Client: One aspartate on this target sits at the end of a hydrophobic stretch of helix, with a lysine and an arginine from the binder reaching for it. What surrounds it?

Consultant: A helical surface of methionines, leucines and valines, bordered by acidic side chains, on BAG family molecular chaperone regulator 2 from Arabidopsis thaliana. The structures and binding outcomes we discuss all come from computation, and none is a measurement.

Client: The target sequence is: GPGSSSKAISDISFQVERLAGQLSAFDTVIGKGGKVEEKNLENLMEMLMNQLVKLDAISGDGDVKLKKKMQEERLHKYVEALDLLKIKNS

The starting design, an 83-residue minibinder, is: MVEKVKRFLREARRTAEEIEANTPQAEGVLAEYERYERELIEALREFEENPGDSEKKLRLLRAFRKAKLFLAIAQAKAKRANA

Here is the predicted structure of the unmutated complex.
Amino acid sequence: GPGSSSKAISDISFQVERLAGQLSAFDTVIGKGGKVEEKNLENLMEMLMNQLVKLDAISGDGDVKLKKKMQEERLHKYVEALDLLKIKNS
Amino acid sequence: MVEKVKRFLREARRTAEEIEANTPQAEGVLAEYERYERELIEALREFEENPGDSEKKLRLLRAFRKAKLFLAIAQAKAKRANA
Repeated sequence: GPGSSSKAISDISFQVERLAGQLSAFDTVIGKGGKVEEKNLENLMEMLMNQLVKLDAISGDGDVKLKKKMQEERLHKYVEALDLLKIKNS
Repeated sequence: MVEKVKRFLREARRTAEEIEANTPQAEGVLAEYERYERELIEALREFEENPGDSEKKLRLLRAFRKAKLFLAIAQAKAKRANA
């Protein structure tokens, strides 16, 4: 129901913030010329994609729909950024 | 990575076929998967021709991610529909 969808969105939003932090940390290391283990970049990619899969299962109107769209757009930007980081890390 | 892409290509088409065959709501999944498959195969071919080319590698990474994500979402939708 509506309460369940709102909770699911909140849980996803929290995870997206945590994953964004990991992406930022990897970006900093690689931007300074360091290297990140490829498995760690792959794990982050899988976790980001898992959030997109979870988000697809959520339906709702109003605030839920708006938050879902916002998180989808953020996640797509993050997976694109991560592909670019994989290139720089190479 | 090339080996991971090749392994994916060997299995993914069957996955799309099974989703559509077993899930009435998934009409068109195979056709849409085939669009992702074509891009992935082309990106792989071009990357293998020029392995040092960063643009070719990026194209391959993107194509692989998009195909994987499409199938993951399609599988999750099918599971919900068949539950």

How do they meet?

Consultant: Mainly through the binder's third helix. Its Lys57, Leu58 and Leu61 gather around target Ile87, while its Arg62 and Arg65 face the acidic patch of target Glu80 and Asp83. Further along, binder Leu69 and Ile73 cover the hydrophobic stretch, and binder Lys77 and Arg80 pair with that aspartate, Asp56.

Client: Take the mutant Leu58Phe, early in the third helix. How does it fare?

Consultant: Predicted affinity falls. The leucine rests against target Asp83, Leu84 and Ile87, but the phenylalanine lies on Leu52, Val53 and Asp56, because the binder adopts a different pose. The ring may be too bulky for the original spot. The starting design remains the best design so far.

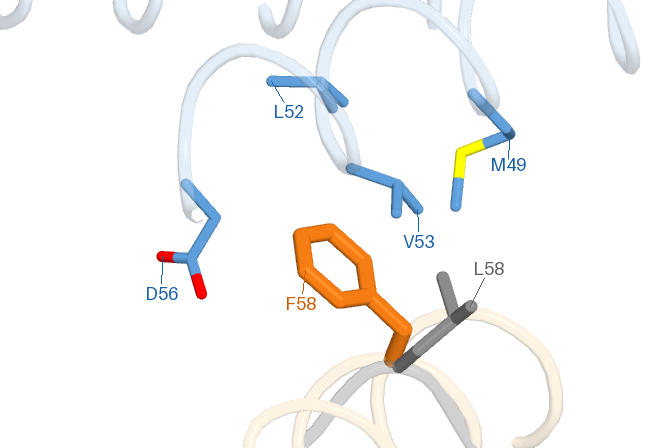
Leu58Phe near target Met49, Leu52, Val53 and Asp56, with the old binder laid onto the new pose, the old side chain gray, the new one orange and target residues blue. Here and below, any dashes link polar atoms that lie close in one sampled model; only those that persist from model to model count as bonds in the text.

Client: What about Arg80Gly, at the other end of that helix?

Consultant: Predicted binding is greatly reduced. The arginine forms a salt bridge with target Asp56 and leans on Ala57, whereas the mutant has no reliable pose. Glycine offers neither charge nor side chain, and it tends to loosen helices, so several causes are possible.

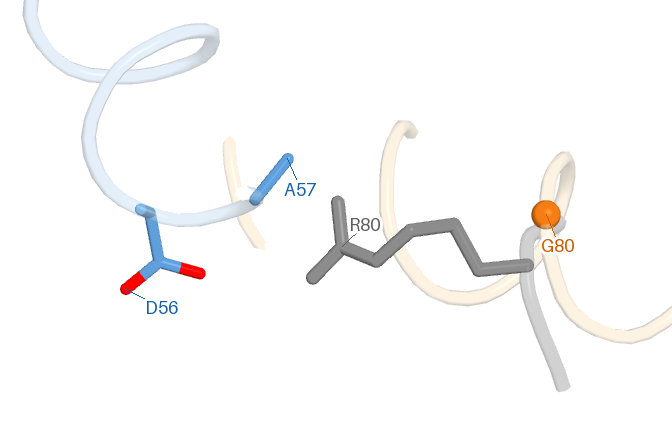
Arg80Gly, shown with target Asp56 and Ala57.

Client: And Leu69Ala, in the middle of the helix?

Consultant: That replacement is predicted to be strongly deleterious. Binder Leu69 nestles against target Met49 and Leu52, and with alanine no trustworthy complex emerges. A methyl group probably cannot fill the space that leucine occupies.

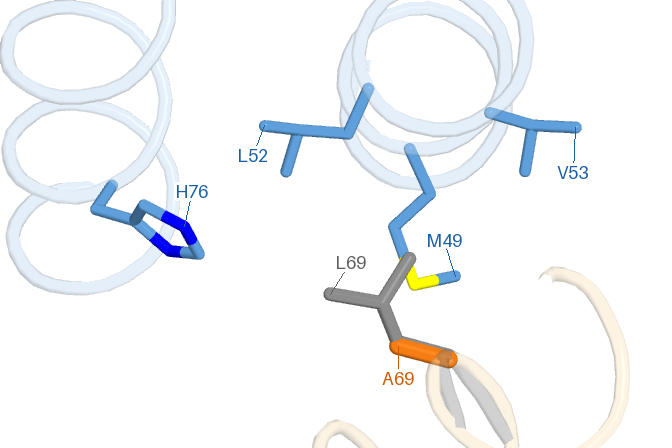
Leu69Ala laid onto the earlier design's pose, with target Met49, Leu52, Val53 and His76.

Client: One turn along, what does Ile73Ser do?

Consultant: Predicted affinity falls sharply. The isoleucine sits against target Val53 and Asp56, while the serine mutant cannot be placed with confidence. A small polar side chain is likely a poor cover for the valine's nonpolar surface.

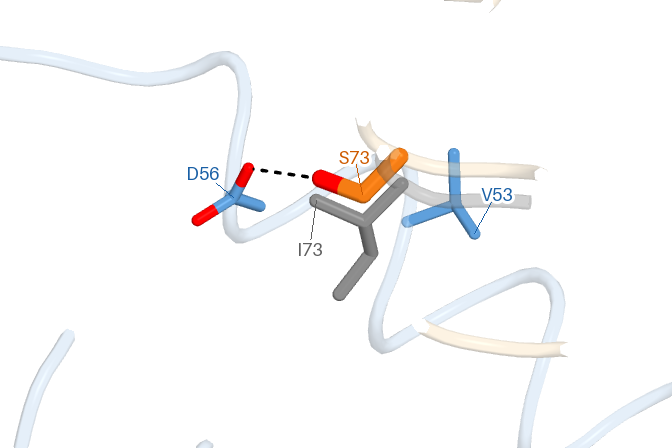
Ile73Ser beside target Val53 and Asp56.

Client: Suppose a charge is reversed, as in Arg62Asp?

Consultant: Predicted binding is much reduced. Binder Arg62 pairs with target Glu80, and after the replacement the binding mode is uncertain. Aspartate presumably both forfeits the salt bridge and brings negative charge toward an already acidic patch.

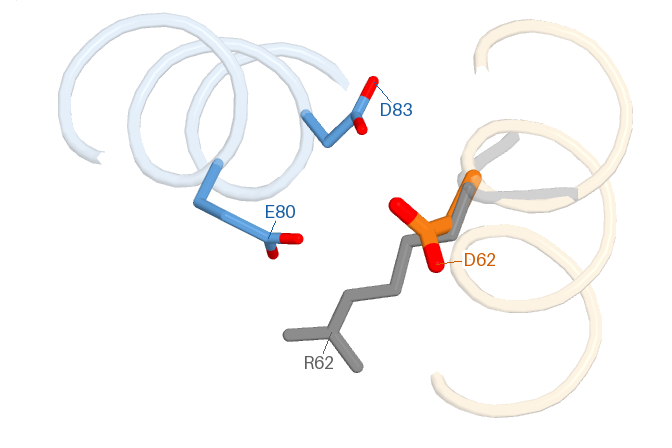
Arg62Asp laid onto the earlier design's pose, with target Glu80 and Asp83.

Client: How does the nearby Arg65Tyr come out?

Consultant: It is predicted to be highly deleterious. This arginine has a double role: it lies against target Met45 and Val79, and its charged tip bridges to Glu80 and Asp83. The tyrosine mutant finds no convincing pose. A ring could supply nonpolar surface, but it cannot supply those salt bridges.

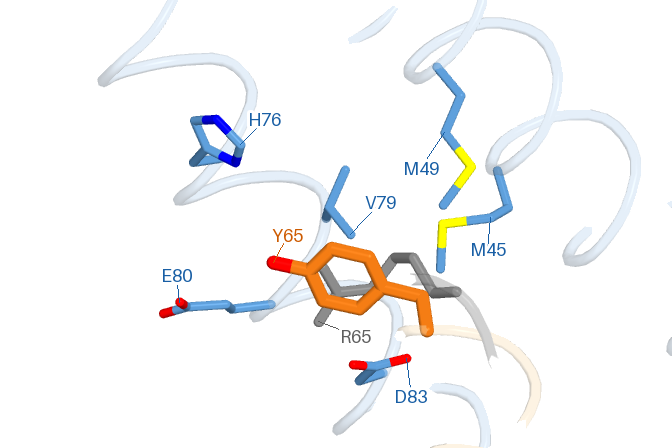
Arg65Tyr among target Met45, Met49, His76, Val79, Glu80 and Asp83.

Client: And the same exchange further along, Arg80Tyr?

Consultant: Predicted affinity drops steeply. Where arginine engages target Asp56 and Ala57, tyrosine leaves the complex without a dependable arrangement. Since a large side chain fares badly just as glycine does, bulk alone seems insufficient.

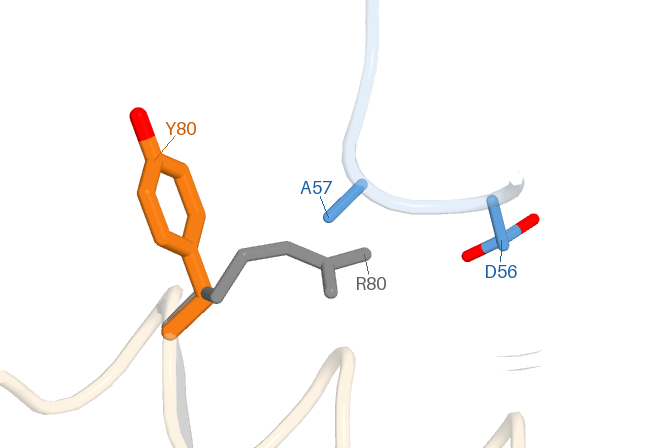
Arg80Tyr laid onto the earlier design's pose, with target Asp56 and Ala57.

Client: What happens with Ile73Val?

Consultant: Predicted binding is essentially unchanged. Valine touches target Val53 and Asp56, just as isoleucine does. Together with the serine result, this suggests that a branched, nonpolar side chain matters more than the extra carbon. With no clear gain, the best design so far keeps isoleucine.

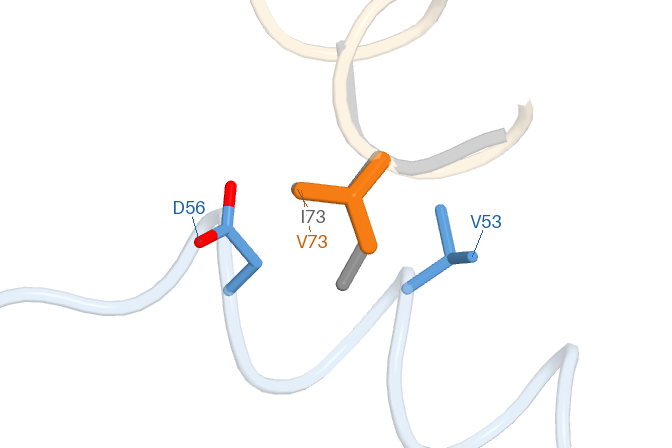
Ile73Val next to target Val53 and Asp56.

Client: Over on the binder's first helix, what about Lys4Tyr?

Consultant: There is a large fall in predicted affinity. The lysine forms a salt bridge with target Glu42, but the tyrosine makes no lasting contact. Binder Lys68 picks up Glu42, while binder Ile73 loses its hold on target Val53 and Asp56. The damage may therefore come from a shift along the interface as well as from the missing charge.

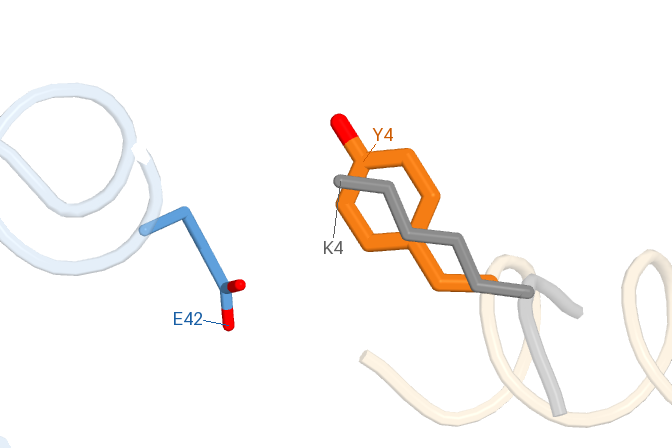
Lys4Tyr, shown with target Glu42.

Client: How does Arg80Gln compare with the best design so far?

Consultant: Predicted binding is severely reduced. The arginine's contacts with target Asp56 and Ala57 give way to an uncertain pose. Glutamine suits helices and can form hydrogen bonds, but it is shorter and uncharged. All the replacements here fit the inference that Asp56 needs a long, positive partner at this position.

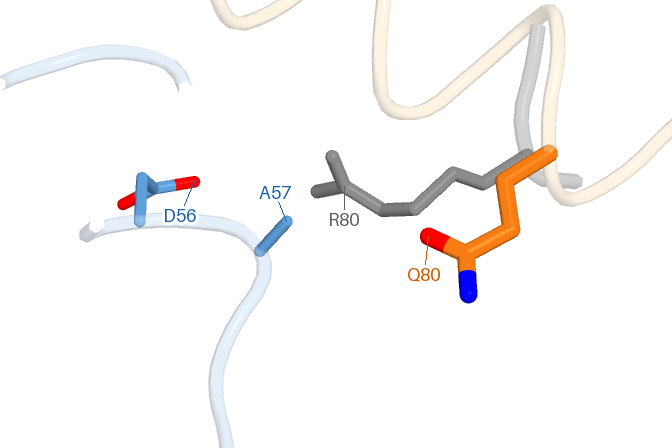
Arg80Gln near target Asp56 and Ala57.

Client: What does Lys68Arg do, midway along the third helix?

Consultant: Predicted affinity rises. The lysine pairs with target Glu46, whereas the arginine pairs with Glu42, and binder Lys4 gives up its own bridge to that glutamate. The arginine also comes close to target Lys86, a like charge. Its broad guanidinium group may grip Glu42 well enough to outweigh these costs, though the contacts alone do not establish that. This mutant becomes the best design so far, and Arg68 is carried forward.

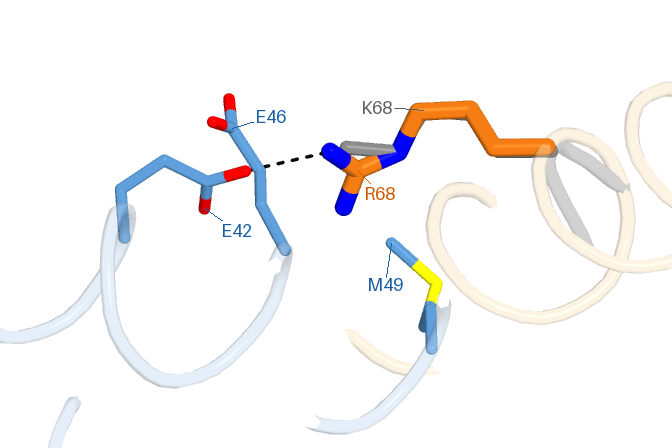
Lys68Arg with target Glu42, Glu46 and Met49.

Client: On that background, what is the effect of Ala72Lys?

Consultant: It is predicted to be about neutral. The alanine only grazes target Val53, while the lysine forms a salt bridge with Glu46 and lies along Met49. Those new contacts bring no clear benefit, perhaps because immobilizing a flexible side chain and stripping its water offset the gain. Ala72 stays.

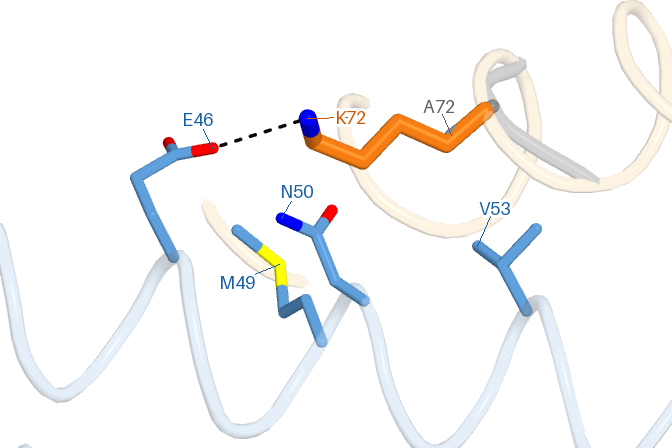
Ala72Lys near target Glu46, Met49, Asn50 and Val53.

Client: And Arg65Glu?

Consultant: Predicted affinity falls a long way. The glutamate still touches target Met45 and finds a salt bridge with Lys86, but the arginine's links to Val79, Glu80 and Asp83 are gone. It also sits near the like charges of target Glu42 and Asp83, and binder Arg62 loses its bridge to Glu80. The new pairing apparently cannot compensate for putting an acid among acids.

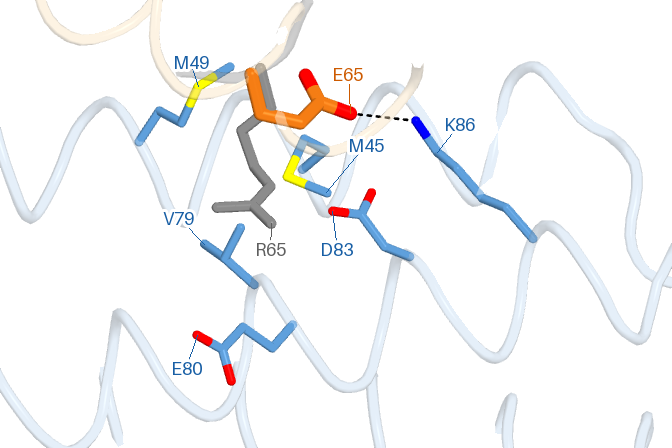
Arg65Glu among target Met45, Met49, Val79, Glu80, Asp83 and Lys86.

Client: What is the outcome for Leu69Asp?

Consultant: Predicted binding is drastically reduced. Leucine's fit against target Met49 and Leu52 is replaced by no credible pose. Burying a carboxylate against nonpolar side chains is generally costly, and aspartate is also too short to reproduce leucine's shape.

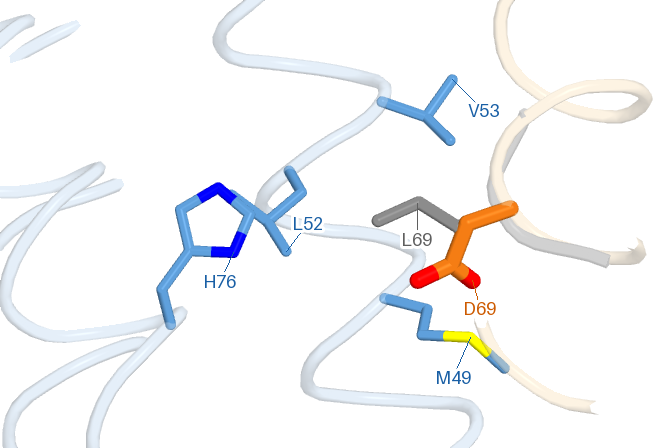
Leu69Asp laid onto the earlier design's pose, with target Met49, Leu52, Val53 and His76.

Client: And Leu69Met at the same position?

Consultant: This too is predicted to be strongly deleterious. Methionine keeps the contacts with target Met49 and Leu52 and even reaches Val53, so the contacts do not explain the loss. Taken with alanine and aspartate, it suggests that the site prefers leucine's particular branched shape, and that being hydrophobic is not enough.

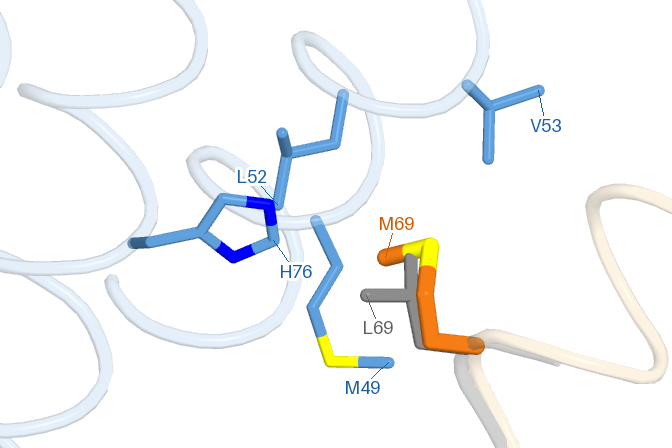
Leu69Met beside target Met49, Leu52, Val53 and His76.

Client: How does Arg65Lys fare?

Consultant: Predicted affinity falls heavily. Arginine reaches target Met45, Val79, Glu80 and Asp83, but the lysine mutant has no well-defined placement despite keeping the charge. With tyrosine and glutamate also faring badly, the likely requirement is the guanidinium group, whose reach and flat array of hydrogen-bond donors can span neighboring carboxylates.

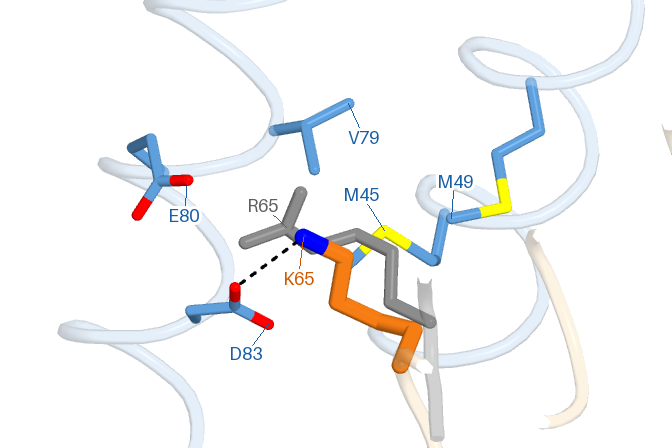
Arg65Lys with target Met45, Met49, Val79, Glu80 and Asp83.

Client: What about Lys77Arg, toward the end of the third helix?

Consultant: That replacement is predicted to be beneficial. Although Lys77 pairs with target Asp56 in the starting design, it only brushes it in the best design so far. Arginine makes a salt bridge there again, alongside binder Arg80, plausibly thanks to its longer reach. It is carried forward.

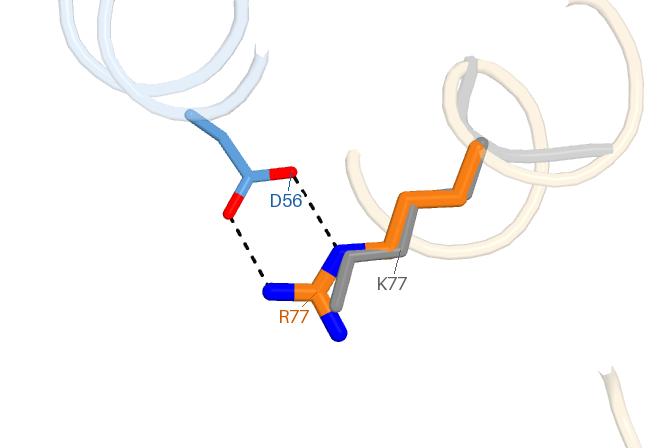
Lys77Arg beside target Asp56.

Client: Which design comes out best overall?

Consultant: Lys68Arg/Lys77Arg, whose predicted binding is greatly improved over the start and whose interface is modelled with confidence. Its sequence is: MVEKVKRFLREARRTAEEIEANTPQAEGVLAEYERYERELIEALREFEENPGDSEKKLRLLRAFRKARLFLAIAQARAKRANA

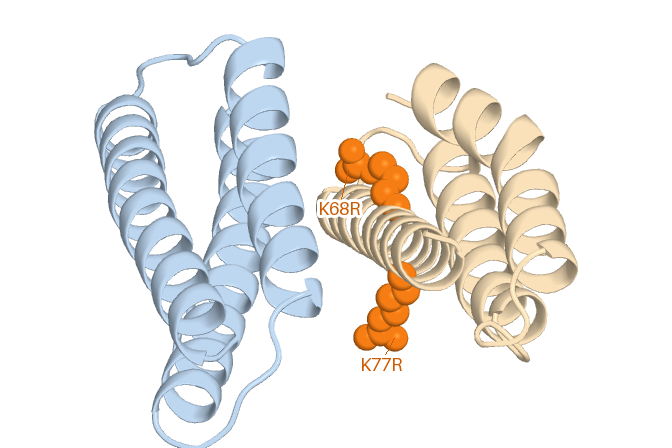
The whole final complex, with the target pale blue, the binder pale orange and the Lys68Arg/Lys77Arg side chains as orange spheres.

Client: So what does this target want from a binder?

Consultant: The predictions favor a helix with a closely fitted nonpolar center and arginines on either side. In the center, they favor leucine at binder position 69, against target Met49 and Leu52, and isoleucine or valine at 73, against Val53. Around it, they favor binder Arg62 and Arg65 at the Glu80 and Asp83 patch, Arg68 toward Glu42, and Arg77 and Arg80 at Asp56. Leucine is preferred to phenylalanine at 58, where it joins binder Lys57 and Leu61, neither of them varied, around target Ile87.

They disfavor acids at binder positions 62, 65 and 69, serine at 73, uncharged residues at 80 and tyrosine in place of Lys4. Even conservative replacements, such as lysine at 65 or methionine at 69, carry a large predicted cost, and added contacts, as at 72, need not raise predicted affinity.